Researcher: The target is a nuclear transport factor 2 family protein from Tsuneonella.

Target sequence: MRRLRLLPFFERKPSKVALTRAFVDALNARDFAAVERMLTPTMTYRDTANYPIGPRDRYLEALRRIFEIVPDMKIVFDSVTPKGSDVLCRGRIVSDDPAECVEGLWKVTFHGDQLCEIHSYREGNARPLRRVLEH

Starting nanobody, numbered sequentially rather than by an antibody scheme: QVQLVESGGGLVQAGDSLRLSCAASGRTNIAFRMGWFRQAPGKERERVASIDVYDGSTDYADSVKGRFTISRDNAKRTLYLQMNTLKPEDTAVYYCAARDVFRDSYWGQGTQVTVSS

Here is the predicted structure of the unmutated complex.
Amino acid sequence: MRRLRLLPFFERKPSKVALTRAFVDALNARDFAAVERMLTPTMTYRDTANYPIGPRDRYLEALRRIFEIVPDMKIVFDSVTPKGSDVLCRGRIVSDDPAECVEGLWKVTFHGDQLCEIHSYREGNARPLRRVLEH
Amino acid sequence: QVQLVESGGGLVQAGDSLRLSCAASGRTNIAFRMGWFRQAPGKERERVASIDVYDGSTDYADSVKGRFTISRDNAKRTLYLQMNTLKPEDTAVYYCAARDVFRDSYWGQGTQVTVSS
Repeated sequence: MRRLRLLPFFERKPSKVALTRAFVDALNARDFAAVERMLTPTMTYRDTANYPIGPRDRYLEALRRIFEIVPDMKIVFDSVTPKGSDVLCRGRIVSDDPAECVEGLWKVTFHGDQLCEIHSYREGNARPLRRVLEH
Repeated sequence: QVQLVESGGGLVQAGDSLRLSCAASGRTNIAFRMGWFRQAPGKERERVASIDVYDGSTDYADSVKGRFTISRDNAKRTLYLQMNTLKPEDTAVYYCAARDVFRDSYWGQGTQVTVSS
């Protein structure tokens, strides 16, 4: 079958790895409009204790609050690996405040090109994200 | 909101080399694929080369393989096209393009490359 010269460029879908890395780039840039568009409306974030934060608007609120508390917070994924339909990440939260630094694993689940579940398995005594919603 | 600005075009002789640059700016750089395209007068726009932003894999049109090299400086968010052994047939307006993770596409305004014999 003959292809138009431009079609492969425009028909290529982003990989789940590309979607995951772009999501972290948007978080680190505090680009909440892009972050919102990357998440399903019904998405859930789960912490190590399997506690849910959701739907999307509640998760976005938690993100805004933690970035206000820790304005220099940066998320660094040292590896991003596809596993079946999911993506597994090894990474770190970094800050000049050592109490906010944490290592961990993240599992990302997709619905189409959007993230529908993020499960964090964090090490140590770092503040669970849910606490920023409780005050 | 990604904006692309090409530079480096000009008039050169056959056999010369030329390096094109494409600077990306705007909100977050969420492109996952970038490329160079060209359009000669009276012809359809064609892909010249493309690169995946995250894994670095490249693809070239057969007419430029071995002569052109696409590359990207991740830190500067700049795309390059090194064009060696230029031919009069390479004369065209060269466009930078990007495709983001939302499947939106962005084009630069183009830079003219003219190769005289």

Modeller: Every structure and effect described here is a computed prediction, not a measurement.

Researcher: What do Arg27→His, Ala31→Val and Arg33→Leu, in the binder's CDR1, do to binding?

Modeller: They improve predicted binding and are carried forward. Leu33 keeps arginine's contacts with target Phe9 and Arg12 without putting a positive charge beside Arg12, which probably helps. Binder Arg99 gains a hydrogen bond to that residue's backbone. His27 gives up a salt bridge to target Asp31, and position 31 makes no lasting contact either way.

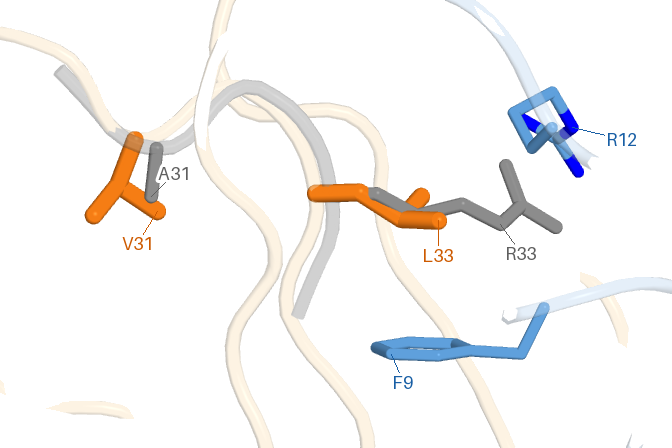
Arg33→Leu and Ala31→Val with target Phe9 and Arg12; old side chains are gray, new ones orange and target residues blue. The close-ups each come from a single predicted structure, whose polar contacts are dashed; some don't hold up in repeat predictions, and the text doesn't count them.

Researcher: Rank His27→Arg with Ser105→Asn against the best design so far. Which binds more strongly?

Modeller: The variant is predicted to be stronger, so both substitutions stay. Arg27 restores the salt bridge to target Asp31, a plausible source of the gain. In CDR3, Asn105 rests against target Phe10 as serine did. Binder Asp59 also gains a salt bridge to target Arg12.

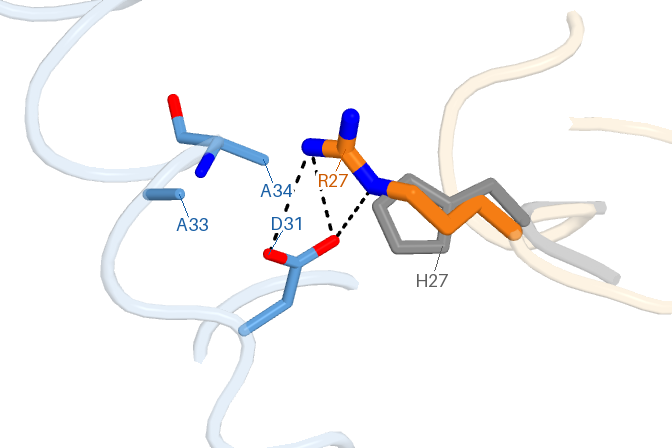
His27→Arg with target Asp31, Ala33 and Ala34.

Researcher: If Arg99→Gln and Asn105→Thr go into CDR3, is the complex more or less stable?

Modeller: Less stable, by prediction. Arg99 lies against target Phe9 and Phe10 and hydrogen-bonds to the backbone of Phe10 and Arg12; glutamine keeps only the Phe9 contact. Thr105 still meets target Phe10, so position 99 is the likelier cause.

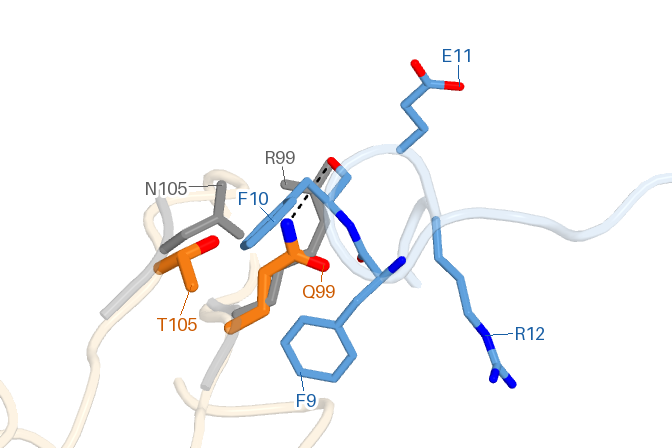
Arg99→Gln and Asn105→Thr with target Phe9, Phe10 and Arg12.

Researcher: Do Asp52→Glu in CDR2 and Arg103→Leu in CDR3 make a better or a worse binder?

Modeller: A better one in the predictions, and both are kept. Arg103 has a salt bridge to target Asp113 but sits beside the like-charged target Lys13. Leucine loses the bridge and keeps the Lys13 contact, presumably without the repulsion. Glu52 just reaches target Arg12, whereas aspartate has no consistent partner.

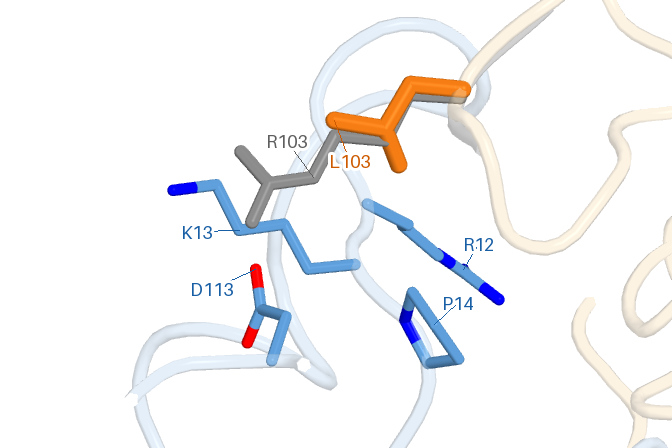
Arg103→Leu with target Lys13 and Asp113.

Researcher: Briefly, how do Leu33→Arg and Glu52→Asp affect binding?

Modeller: They impair predicted binding, so Leu33 and Glu52 remain. Arg33 touches the same target residues as leucine, Phe9 and Arg12, but brings positive charge back beside Arg12, while the shorter Asp52 loses its faint contact there. A poorer local charge balance may explain it.

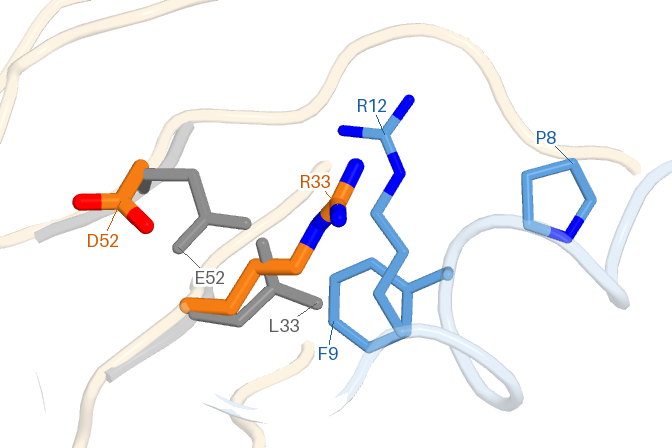
Leu33→Arg and Glu52→Asp with target Pro8, Phe9 and Arg12.

Researcher: Which binds more strongly, the best design so far or a variant with Glu52→Lys, Arg99→Val and Asp104→Ser?

Modeller: The best design so far, by a wide predicted margin. Val99 still touches target Phe9 and Phe10, but its side chain cannot donate hydrogen bonds to the backbone. Lys52 brushes target Arg12 with the charge reversed, and Ser104 loses a marginal contact with target Arg37. Any of these could contribute.

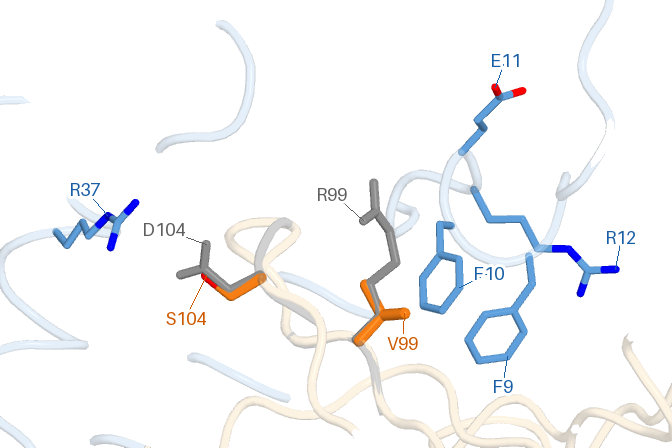
Arg99→Val and Asp104→Ser with target Phe9, Phe10, Arg12 and Arg37.

Researcher: Would Phe32→Pro, Tyr54→Val and Phe102→Ile make the complex more or less stable?

Modeller: Far less stable, as modelled. Each CDR loses an aromatic ring: Phe32 covers target Lys13 and Pro14, Tyr54 lies along the target helix from Ala18 to Asp25, and Phe102 meets target Ala34, Arg37 and Met38. The variant cannot be placed reliably, so its new contacts are unknown.

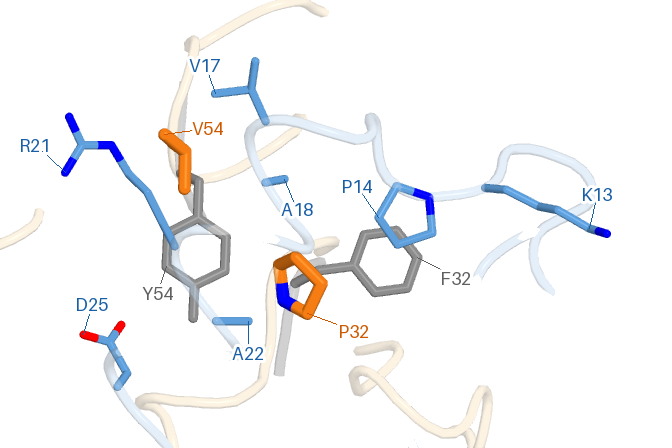
Tyr54→Val and Phe32→Pro with target Lys13, Pro14, Ala18, Arg21 and Asp25.

Researcher: Is the binder better or worse with Arg27→Leu and Tyr54→Glu?

Modeller: It is predicted to be worse. Leu27 cannot form the salt bridge to target Asp31. Glu54 trades tyrosine's broad helix contact and hydrogen bond to target Asp25 for contacts with target Val17 and Ala18 and a hydrogen bond to Ser15. The acidic Asp25 may repel it.

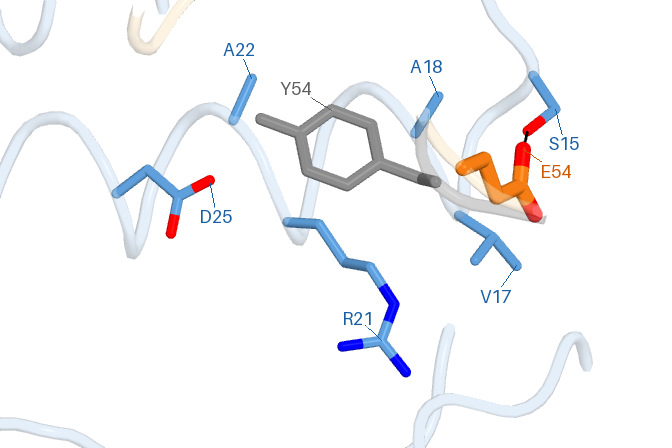
Tyr54→Glu with target Ser15, Val17, Ala18 and Asp25.

Researcher: What do Asn29→Gln and Phe32→Pro in CDR1 do to binding?

Modeller: They greatly impair it in the prediction. Gln29 keeps the hydrogen bond to target Asp31 but leaves Ala26, and Pro32 holds target Pro14 but not Lys13. The binder shifts, taking its Leu33 and Ser50 off target Phe9. Proline's restricted backbone may reshape the loop.

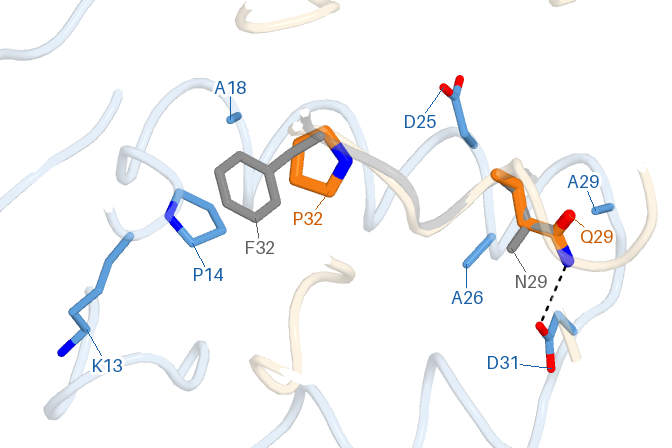
Asn29→Gln and Phe32→Pro with target Lys13, Pro14, Ala26 and Asp31.

Researcher: How does Arg27→Tyr with Tyr54→Ile rank against the best design so far?

Modeller: The variant is expected to bind more weakly. Tyr27 touches target Ala26, Ala29 and Asp31 and hydrogen-bonds to the Ala26 backbone, but the salt bridge is gone. Ile54 reaches only target Ala18. The added contacts apparently do not repay these losses.

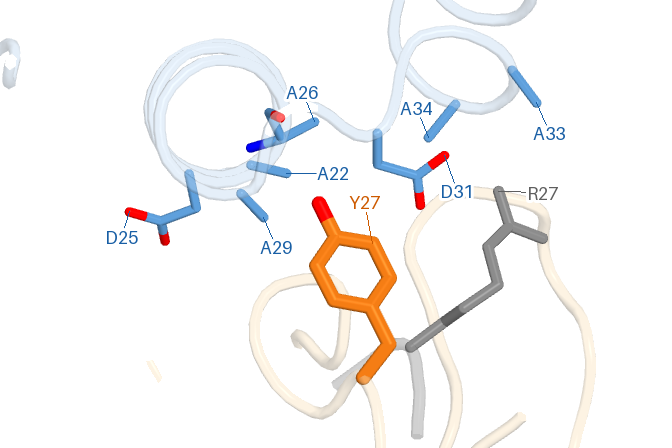
Arg27→Tyr with target Ala26, Ala29 and Asp31.

Researcher: With Gly35→Ser in CDR1 and Tyr54→Trp, is the complex more or less stable?

Modeller: Its computed stability falls. Trp54 keeps much of the helix contact but loses target Ala22 and the hydrogen bond to Asp25, suggesting that a ring alone is insufficient. Ser35 meets target Phe9 more fully than glycine, while binder Ser50 loses its contact there.

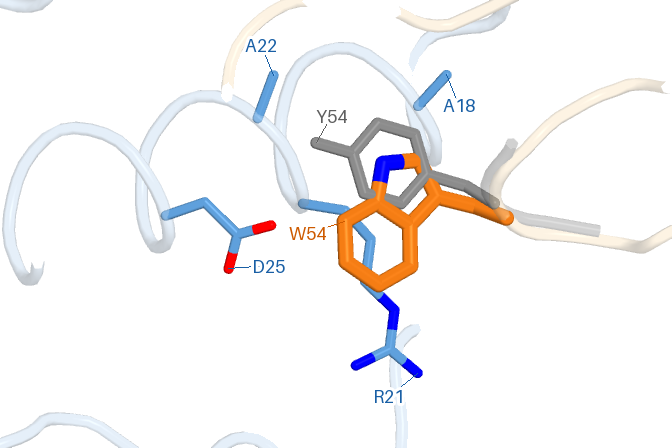
Tyr54→Trp with target Ala18, Arg21, Ala22 and Asp25.

Researcher: Do Arg27→Tyr and Arg99→Val give a better or a worse binder?

Modeller: A worse one, by prediction. In this round Tyr27 only grazes target Asp31, with no salt bridge. Val99 stays against target Phe9 and Phe10 without arginine's hydrogen bonds to the backbone. Both substitutions remove polar interactions, and their shares cannot be separated.

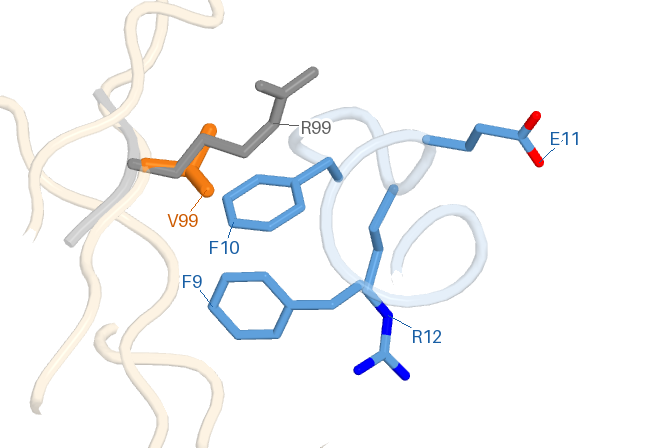
Arg99→Val with target Phe9, Phe10 and Arg12.

Researcher: Briefly, what is the effect of Phe32→Trp and Arg99→Lys?

Modeller: Essentially none on predicted binding, and neither is adopted. Lys99 keeps the target Phe9 contact and the hydrogen bond to the Phe10 backbone, though not arginine's other contacts. Trp32 adds target Arg12 to Lys13 and Pro14. Both may be tolerated, or one may offset the other.

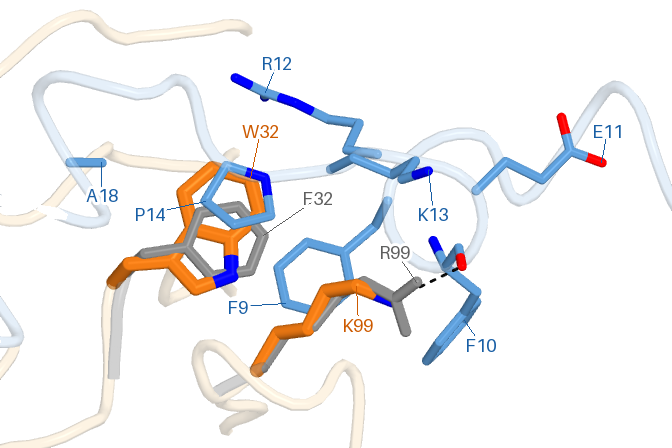
Arg99→Lys and Phe32→Trp with target Phe9, Phe10, Arg12, Lys13 and Pro14.

Researcher: Rank Phe32→Leu, Tyr54→Ser and Phe102→Val together against the best design so far.

Modeller: The best design so far is predicted to bind far more strongly. The variant has no dependable placement, so no new contacts can be described. Smaller side chains probably cannot replace the rings that cover target Pro14 and the helices around Arg21 and Met38, though which loss matters most is unresolved.

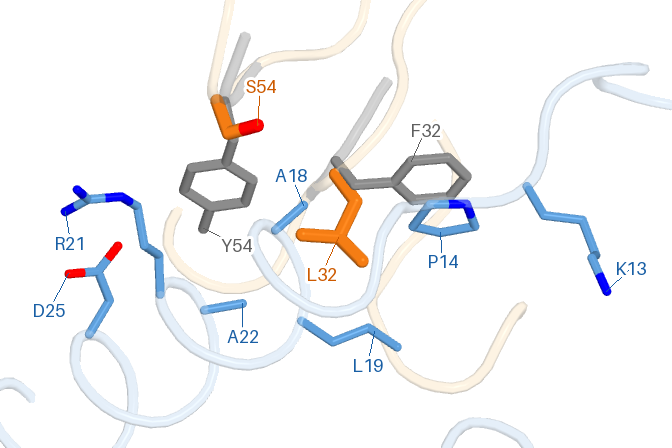
Phe32→Leu and Tyr54→Ser with target Lys13, Pro14, Arg21 and Asp25.

Researcher: If Gly35→Met and Leu103→Trp go in, does the complex gain or lose stability?

Modeller: It loses a great deal, as modelled. Trp103 keeps target Lys13 and adds Glu11. Met35 lacks even glycine's light touch on target Phe9, and binder Leu33, Phe37 and Ser50 all lose that ring. Methionine's bulk may disrupt the pocket that receives it.

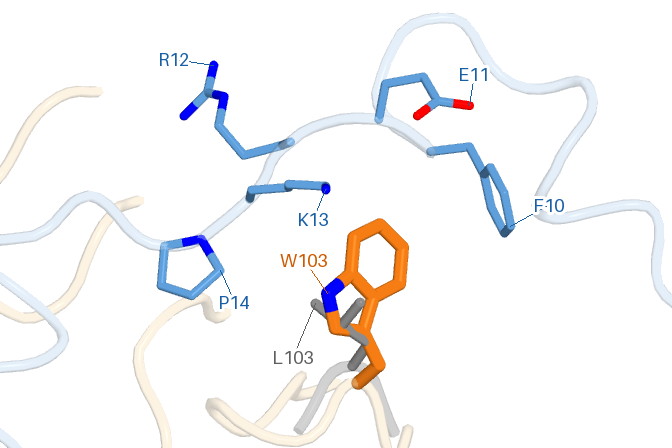
Leu103→Trp with target Glu11 and Lys13.

Researcher: Is the binder better or worse with Leu33→Arg, Leu103→Gln and Asn105→Ser?

Modeller: Neither; predicted binding is comparable, and the best design so far stands. Arg33 again sits near target Arg12, but now hydrogen-bonds to the backbone of target Phe9 and Arg12, perhaps offsetting the repulsion. Gln103 only skims target Phe10 and Lys13, where leucine rests on Lys13, and Ser105 keeps the Phe10 contact.

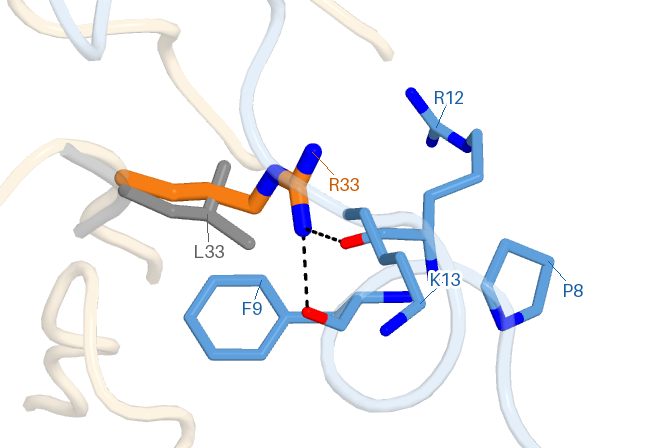
Leu33→Arg with target Pro8, Phe9, Arg12 and Lys13.

Researcher: How do Asn29→Gln, Tyr54→Met and Arg99→Glu affect binding?

Modeller: They sharply impair predicted binding. Glu99 remains against target Phe9 and Phe10, but a carboxylate cannot donate the hydrogen bonds that arginine does. Met54 keeps target Ala18 and Arg21 while losing Ala22 and Asp25, and Gln29 loses target Ala26. The losses plausibly add up.

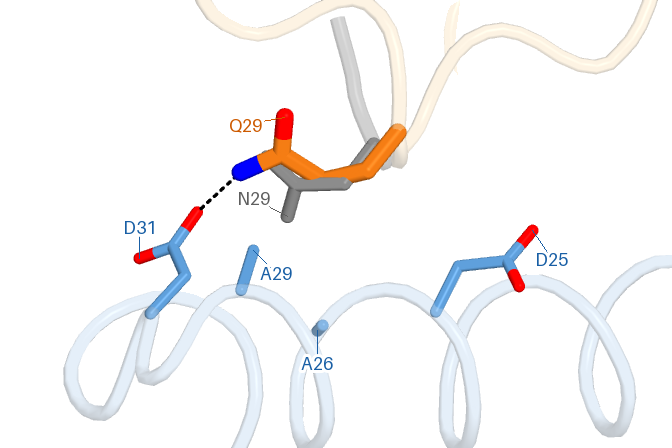
Asn29→Gln with target Asp25, Ala26, Ala29 and Asp31.

Researcher: Which is stronger, a variant with Tyr54→Arg and Leu103→Trp or the best design so far?

Modeller: The best design so far, by a large computed margin. Arg54 forms a salt bridge with target Asp25 but leaves Ala18, and Trp103 touches target Lys13 as leucine does. Binder Asp59 loses its salt bridge to target Arg12. These contacts do not fully explain so large a drop.

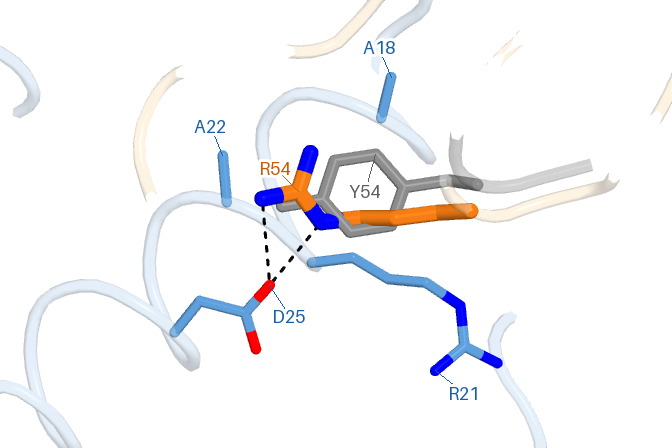
Tyr54→Arg with target Ala18, Arg21, Ala22 and Asp25.

Researcher: Which design is best overall?

Modeller: The one from the fourth round, carrying Ala31→Val, Arg33→Leu, Asp52→Glu, Arg103→Leu and Ser105→Asn. It is predicted to bind far better than the start, with a confidently modelled interface.

Its sequence: QVQLVESGGGLVQAGDSLRLSCAASGRTNIVFLMGWFRQAPGKERERVASIEVYDGSTDYADSVKGRFTISRDNAKRTLYLQMNTLKPEDTAVYYCAARDVFLDNYWGQGTQVTVSS

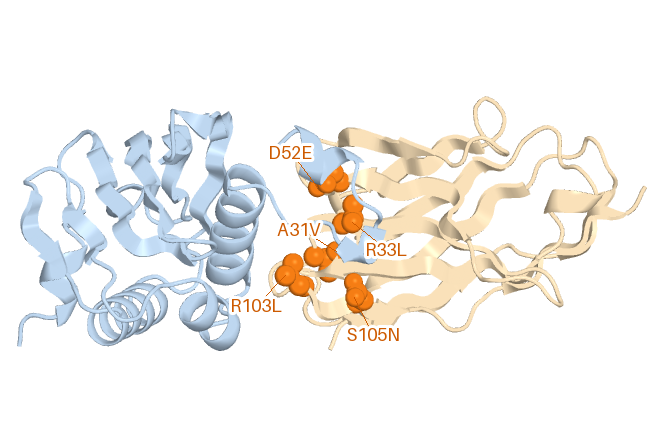
The whole final complex, with the target pale blue, the binder pale orange and side chains that differ from the start as orange spheres.

Researcher: What does this target want from a binder?

Modeller: The substitutions come in groups, so preferences at single positions are inferences. The predictions favor enclosing target Phe9 and Phe10 with binder Leu33, Phe37, Ser50, Ala97, Asn105 and Trp107, with Gly35 leaving room. Position 99 suits a long, positive hydrogen-bond donor that reaches the target backbone: arginine, or possibly lysine.

They also favor aromatic rings at binder positions 32, 54 and 102, especially Tyr54, which combines helix contact with a hydrogen bond to target Asp25. Binder Arg27 and Asp59 supply opposite charges for target Asp31 and Arg12, respectively. Leucines at 33 and 103 suit the positive stretch at target Arg12 and Lys13, although Arg33 appears tolerable when it bonds to the backbone.

The predictions disfavor designs that put bulk at 35 or proline at 32, shrink the aromatic residues together, or give up the polar interactions at 27, 54 and 99.